# Minibinder design against a MipA/OmpV family protein

The target is a MipA/OmpV family outer membrane protein from Rhodanobacteraceae. Its site spans many strands and adjoining loops, mixing aromatic and acidic side chains. All structures and outcomes here are computer predictions, untested by experiment.

Target sequence: MRRWLIAVSVLMLACSAAHAEDQAPTYAFGAGMQRMPTWQGSKDHRNQAIPYVDIDLPGTGELSTTDGLTIDLLGDDRWHGGIYGNWLWGRTHDDLGHLGGKVASLSPRFIGGGYLEYDIDKRLTVGAHVAHDLDGAGSYWGIYADYQLPNVWYIEHSLEVLVEGMDGAAMRRFFGITPTEADNLGTRPWHPGGGRQQTSLGYDAFIPTSKRTGFALGLTYGRLLGNAAASPLVRRFGNRNQFTQTLAFVYHY

Starting 66-residue binder: MTEDEFFDYLNDVFFGGGEFDEEEFDEKREEFSKNFYFERKRHPYLSSENQQKYPRIQYYFLKPRE

Folding the sequences together gives this model.
Amino acid sequence: MRRWLIAVSVLMLACSAAHAEDQAPTYAFGAGMQRMPTWQGSKDHRNQAIPYVDIDLPGTGELSTTDGLTIDLLGDDRWHGGIYGNWLWGRTHDDLGHLGGKVASLSPRFIGGGYLEYDIDKRLTVGAHVAHDLDGAGSYWGIYADYQLPNVWYIEHSLEVLVEGMDGAAMRRFFGITPTEADNLGTRPWHPGGGRQQTSLGYDAFIPTSKRTGFALGLTYGRLLGNAAASPLVRRFGNRNQFTQTLAFVYHY
Amino acid sequence: MTEDEFFDYLNDVFFGGGEFDEEEFDEKREEFSKNFYFERKRHPYLSSENQQKYPRIQYYFLKPRE
């Protein structure tokens, strides 16, 4: 815990020192409920209270509970990109439910890498990212588009598409099955290579209630692909179709 | 029209017993949008692994127009 507080404090100080010269920080705090798969590929869902904290230095970077740390090194109106870091929470014994003890839990990991975005216009952004597991082998990539839809009444809403993949090490970490695990599950071992891992379509709506508050609604559909979908974890014990719902109340400065 | 006046109107219609009139609503909304817009919070779409525990929350900032 002390090392985490020091790391967060250093990141907060670094973000403050690197802030853009023309924009004030923005802060957001939120709370709500999410319904999500218990692990990547699970057919079971959990309902979870969520805290949300976001510190945004427009033109410089962001630190949030959901996106980790981004630092924009380009300083451009349309191009954004630079350094990205985050924490992957892994997969606990409790997350695995009846598979706990039969399939390995996954410890949390730090990832770091880079991202690049381009604002095609005021409504449409495209981007890509790459990241690497800082404690071992494993790399992740994604490409995405985010489109702000025309308003319905006063409600703001958007669509997002994400395609992501993993290298072989990351794919084996999340979707591989060792010989011992195969015996526990009554399946064959699975030693996947890298490739595409998931395509996702998201819908977000924001319903403002005052100048500083509003409700955020999120719906996400993901479909596991390739060697992730082919894993016995997903085929026999899970579901390649992944759904997430979010409802939160947000206060921002 | 100020942002407080617009949200007071919305609250009256939806919670305060005011009647919904589609034409009045459209007029209020158009007047509000002349002076204000919502800026989408920038949200780099990172790996679904980043969102496995805490899926993203998208919100918007109310900004005055020039």

Every replacement is in the binder, and each trial builds on, and is compared with, the running best.

## The long loop and the target's strands

Trial 1 makes p.Phe7Thr, p.Ile57Met and p.Tyr59Leu. Phe7 rests on target Pro208–Ser210 and Ile57 on target Tyr52, while Tyr59 lies against target Tyr52 and Phe206 and hydrogen-bonds to Asp54. The variant is expected to be a much weaker binder. No reliable pose emerges; losing two well-packed rings may be responsible.

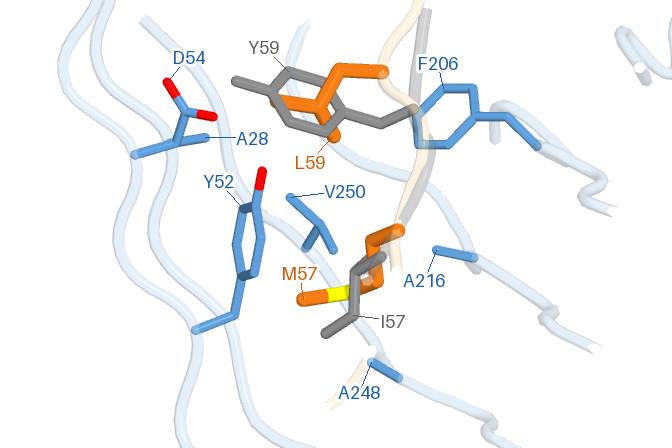
p.Tyr59Leu and p.Ile57Met near target Tyr52, Asp54 and Phe206, with old side chains gray, new ones orange and target residues blue. Each close-up shows one of several predicted models, with close polar atoms joined by dashes; some don't hold up in repeat predictions, and the text doesn't count them.

Trial 2 pairs p.Glu49Arg with p.Ile57Tyr, changing residues that touch target Leu88 and Phe174, and target Tyr52, respectively. Together they are predicted to diminish binding. The placement is uncertain, so charge reversal and added bulk are only possible causes.

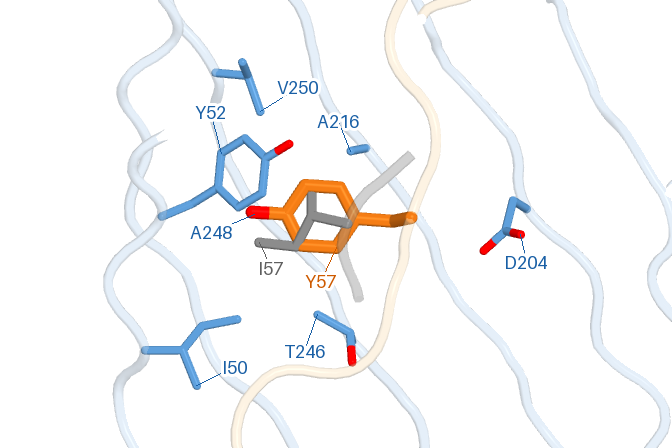
p.Ile57Tyr near target Ile50 and Tyr52.

Trial 3 combines p.Phe7Val, p.Tyr45Ile and p.Lys53Ile. Phe7 covers target Pro208, Tyr45 meets target Tyr144 and hydrogen-bonds to Asp146, and Lys53 lies on target Trp89, near the like-charged Arg46. These replacements are predicted to weaken binding greatly. No dependable pose results, perhaps because small branched side chains cannot fill in for rings.

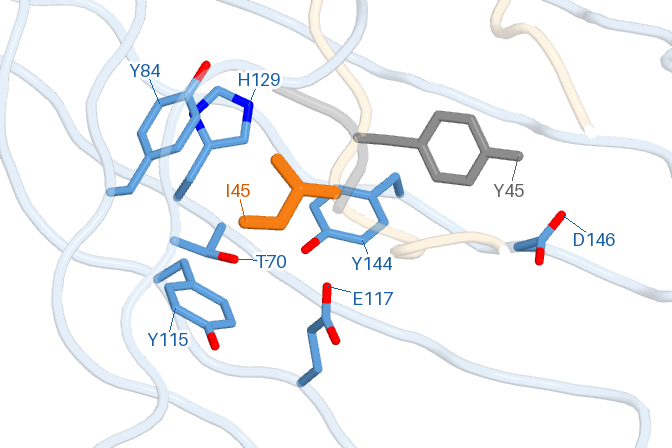
p.Tyr45Ile near target Tyr144 and Asp146.

Trial 4 introduces p.Arg42Leu, p.Pro44Lys and p.Arg56Tyr. Arg42 forms salt bridges with target Glu117 and Asp119, Arg56 does so with target Glu160 and Asp204, and Pro44 sits on target Tyr115. A weaker binder is expected. Its position is unresolved, but removing both arginines plausibly leaves those acids unpartnered.

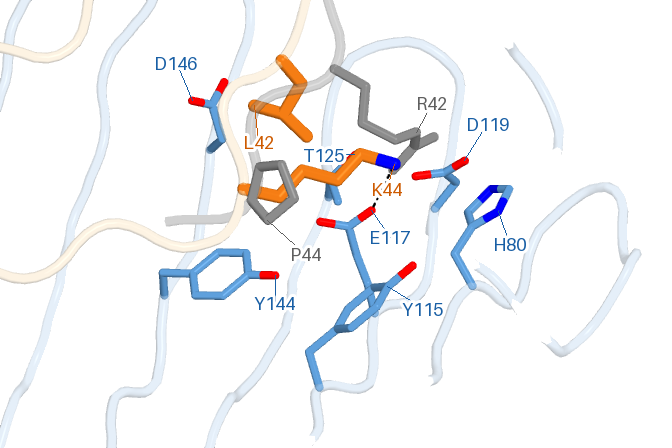
p.Pro44Lys and p.Arg42Leu near target Tyr115, Glu117 and Asp119.

Trial 5 revisits the same salt-bridging arginine and packed proline with p.Arg42Ala and p.Pro44Tyr. The pair is predicted to weaken binding, with no trustworthy pose. Arg56 is intact here, suggesting that the charge at 42, the rigidity at 44, or both, matter.

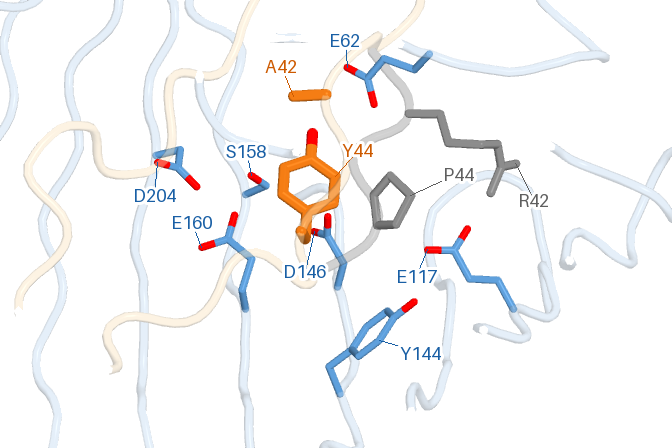
p.Pro44Tyr and p.Arg42Ala, overlaid on the earlier pose, near target Glu117 and Asp146.

## Around the target's Trp153 and Trp89

Trial 6 makes p.Arg29Val, p.Gln51Arg and p.Phe61Ile. Arg29 leans on target Trp153, Gln51 has no consistent partner, and Phe61 touches target Thr26 and His252. The set is predicted to boost binding greatly and becomes the running best. Val29 and Ile61 keep those partners, Arg51 only grazes target Gln34, and binder Asp26 gains a hydrogen bond to target Trp153. These modest shifts do not explain so large a gain.

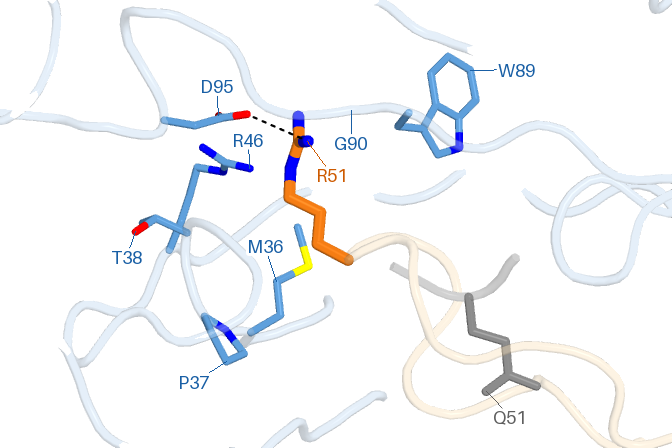
p.Gln51Arg, with the old binder overlaid on the new pose, near target Arg46 and Trp89.

Trial 7 adds p.Ser33Leu, p.Asn50Ser and p.Lys53Gln. Ser33 has no steady contact, Asn50 skims target Trp87–Trp89, and Lys53 skims target Gln34. The result is expected to be a stronger binder, and all three are carried forward. Leu33 brushes target Trp153 and Ser50 stays loosely engaged, while Gln53 packs against target Trp89 and hydrogen-bonds to Arg46. A neutral amide probably suits that positive neighbor better than lysine does.

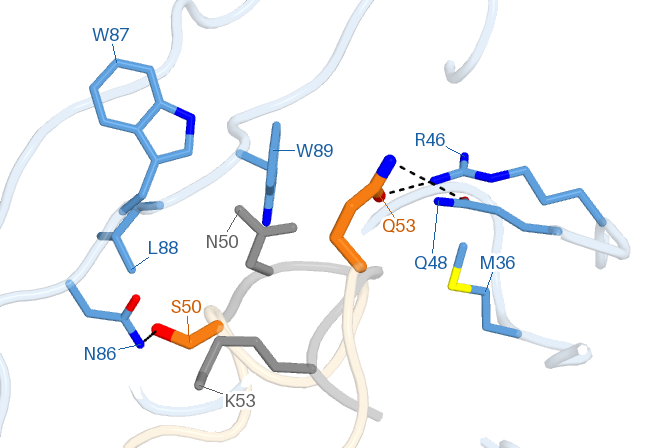
p.Lys53Gln and p.Asn50Ser, with the old binder overlaid on the new pose, near target Arg46, Asn86 and Trp89.

Trial 8 tests p.Leu33Ile and p.Glu49Met. Leu33 grazes target Trp153; Glu49 hydrogen-bonds to target Gln40 and touches Leu88 and Phe174. This combination is predicted to diminish binding. Ile33 makes the same light contact, and Met49 reaches target Tyr140 and Met166 but forfeits the hydrogen bond. Binder Asp26 also loses its bond to target Trp153, so the extra packing may not repay the polar losses.

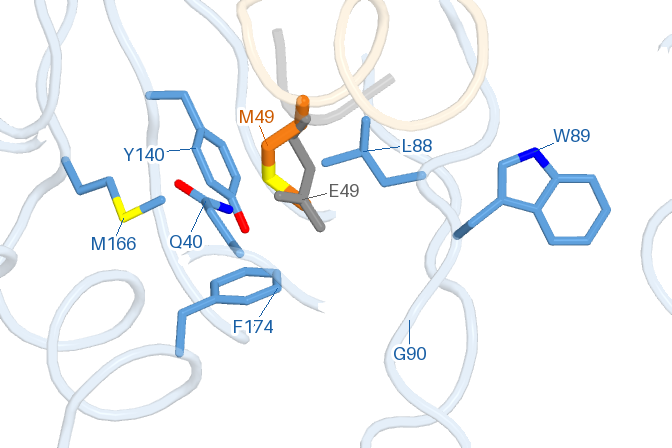
p.Glu49Met near target Gln40, Tyr140 and Met166.

Trial 9 makes p.Val29Tyr, p.Gln53Lys and p.Ile61Tyr. Val29 contacts target Trp153 and Tyr154, Gln53 bonds to target Arg46, and Ile61 meets target Thr26 and His252. The replacements are predicted to weaken binding. The tyrosines add hydrogen bonds to target Asn151 and Thr26, but the bonds to target Arg46 and Trp153 disappear. Restoring a positive charge near target Arg46 may contribute.

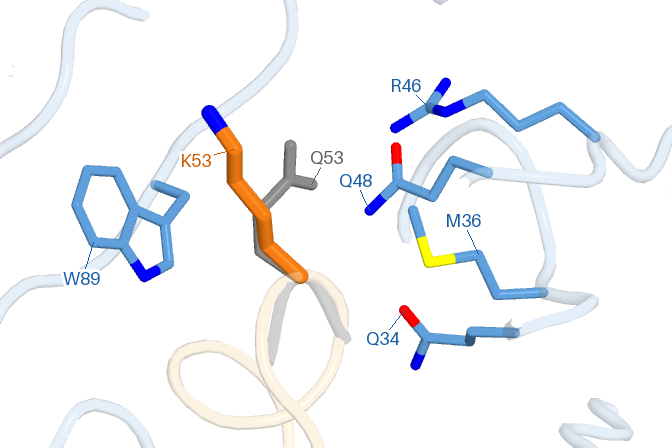
p.Gln53Lys near target Arg46 and Trp89.

## The loop and the target's acidic patches

Trial 10 combines p.Glu3Leu, p.Lys41Ser and p.Ser50Asn. Glu3 grazes target Lys211, Lys41 forms a salt bridge with target Asp56, and Ser50 skims target Asn86–Trp89. A much weaker binder is expected. Leu3 packs against target Lys211 and Asn50 bonds to target Asn86, but Ser41 scarcely reaches the acids, and binder Arg42 leaves target His80. The missing salt bridge is a likely cause.

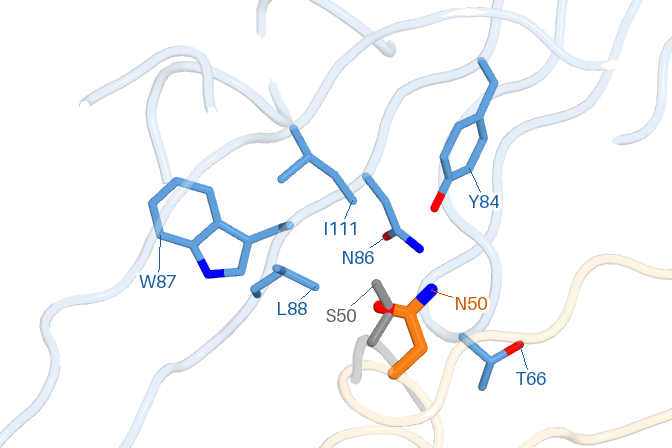
p.Ser50Asn near target Asn86, Trp87 and Leu88.

Trial 11 introduces p.Arg40Pro and p.His43Gln. Arg40 forms a salt bridge with target Asp146 and bonds to Ser158; His43 hydrogen-bonds to target Glu62 and Asp67. The pair is predicted to strengthen binding and becomes the running best. Both new residues touch the target only lightly. However, binder Leu46 gains a backbone bond to target Asp67, and binder Ser47 and Arg51 settle against target Thr66 and Glu164, respectively, suggesting a better-seated loop.

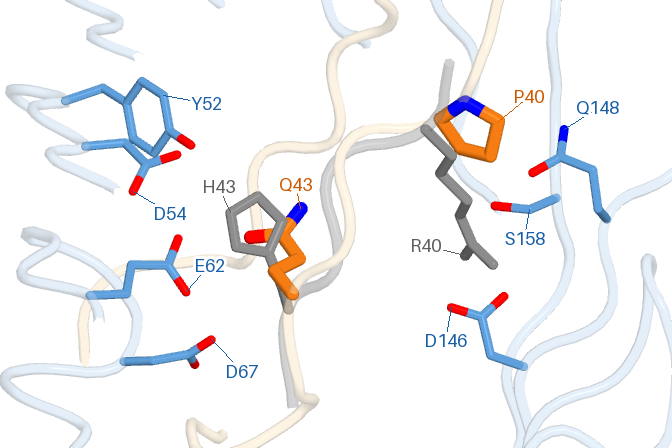
p.His43Gln and p.Arg40Pro near target Glu62, Asp67 and Asp146.

Trial 12 makes p.Arg42Val, p.Tyr54Glu and p.Ile57Met. Arg42 pairs with target Glu117 and Asp119, Tyr54 nestles among target Ile50, Pro51, Thr65 and Trp89, and Ile57 touches target Tyr52. The set is predicted to diminish binding sharply, leaving no credible pose. Losing the salt bridges and placing an acid among largely nonpolar neighbors could both hurt.

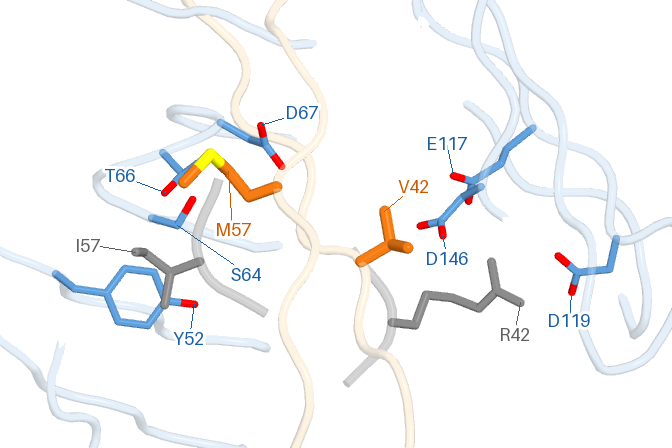
p.Ile57Met and p.Arg42Val, overlaid on the earlier pose, near target Tyr52, Glu117 and Asp119.

Trial 13 tests p.Phe6Ile, p.Arg51Tyr and p.Tyr54Met. Phe6 lies on target Tyr154 and Tyr54 on target Trp89; Arg51 now pairs with target Glu164 and bonds to the backbone of Trp141 and Gly165. This variant is expected to be a far weaker binder. Its pose is uncertain, though tyrosine seems unlikely to reproduce arginine's polar network.

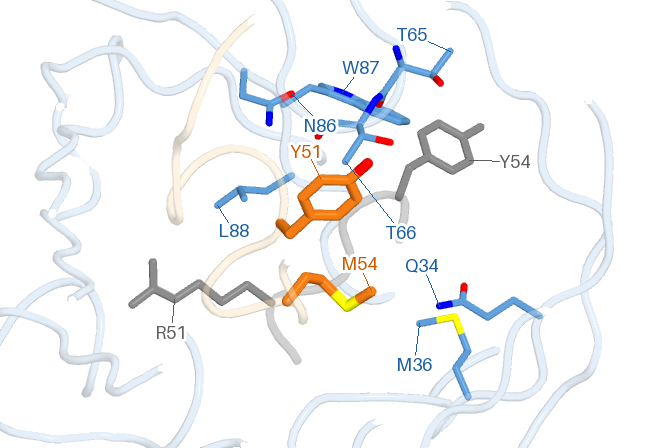
p.Arg51Tyr and p.Tyr54Met, overlaid on the earlier pose, near target Thr65, Thr66 and Leu88.

Trial 14 pairs p.Lys41Phe with p.Ser48His. Lys41 bridges target Asp54, Asp56 and Glu62, and Ser48 hydrogen-bonds to target Glu164. Together they are predicted to weaken binding greatly. No firm pose appears; as in trial 10, the acidic cluster presumably misses its lysine.

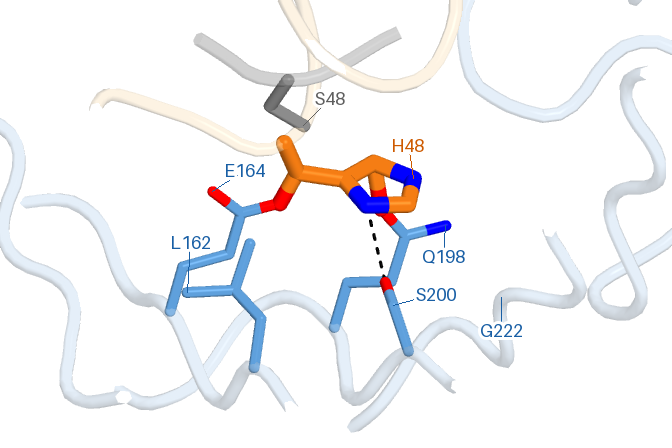
p.Ser48His near target Glu164 and Gln198.

## The helices and the middle of the loop

Trial 15 combines p.Glu3Lys, p.Phe25Val and p.Glu49Ala. Glu3 touches target Lys211, Phe25 covers target Trp153 and Tyr154, and Glu49 now rests on target Thr244. The expectation is a much weaker binder, without a settled pose. Repulsion from target Lys211 and lost aromatic packing are plausible reasons.

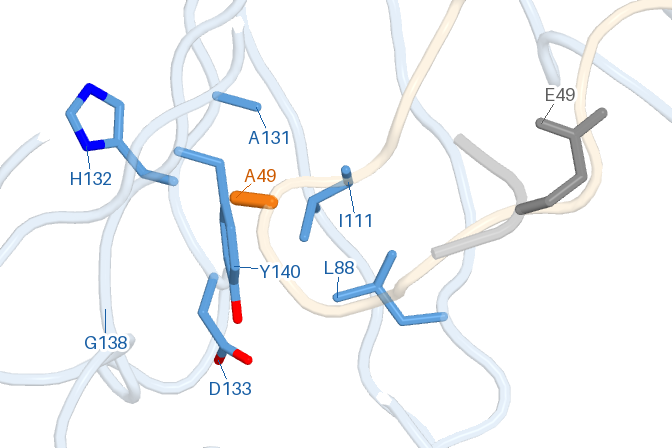
p.Glu49Ala, overlaid on the earlier pose, near target Leu88 and Tyr140.

Trial 16 makes p.Ser47Ala, p.Arg51Asn and p.Gln52Asn. Ser47 contacts target Thr66 and Asp67, Arg51 pairs with target Glu164, and Gln52 lies on target Trp89, bonding backbone to backbone. These replacements are predicted to diminish binding greatly. No pose is convincing; asparagine may lack the reach and charge that position 51 uses.

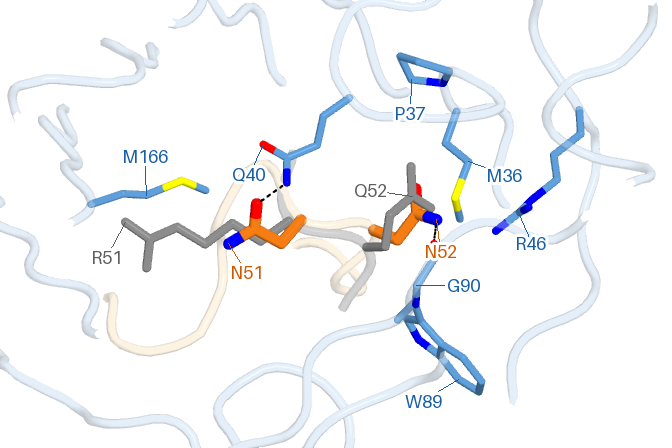
p.Arg51Asn and p.Gln52Asn near target Gln40, Trp89 and Met166.

## What the target wants

The overall best comes from trial 11, carries the replacements of trials 6, 7 and 11, and is expected to be a much stronger binder than the start.

Final binder: MTEDEFFDYLNDVFFGGGEFDEEEFDEKVEEFLKNFYFEPKRQPYLSSESRQQYPRIQYYILKPRE

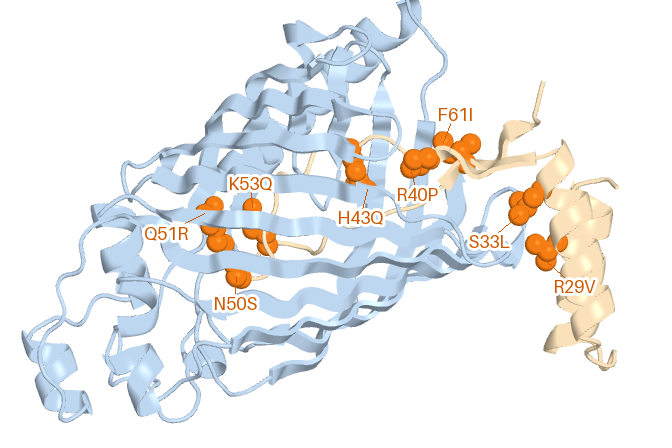
The final complex, target pale blue and binder pale orange, with side chains that differ from the start as orange spheres.

No trial isolates one replacement, so individual preferences are inferred. The predictions favor positive binder residues facing target acids: Lys41 at Asp54, Asp56 and Glu62; Arg42 at Glu117 and Asp119; Arg51 at Glu164; and Arg56 at Asp146 and Asp204. They also favor aromatic rings at binder positions 6, 7, 25, 45, 54 and 59, compact hydrophobic residues at 29, 57 and 61, neutral glutamine at 53, and a loop shaped by Pro40, Gln43 and Pro44.

They argue against removing those charges or rings, replacing binder Glu49, or putting lysine near target Arg46 or Lys211. Added contacts alone do not ensure stronger predicted binding, and a salt bridge can be expendable if the loop seats better without it.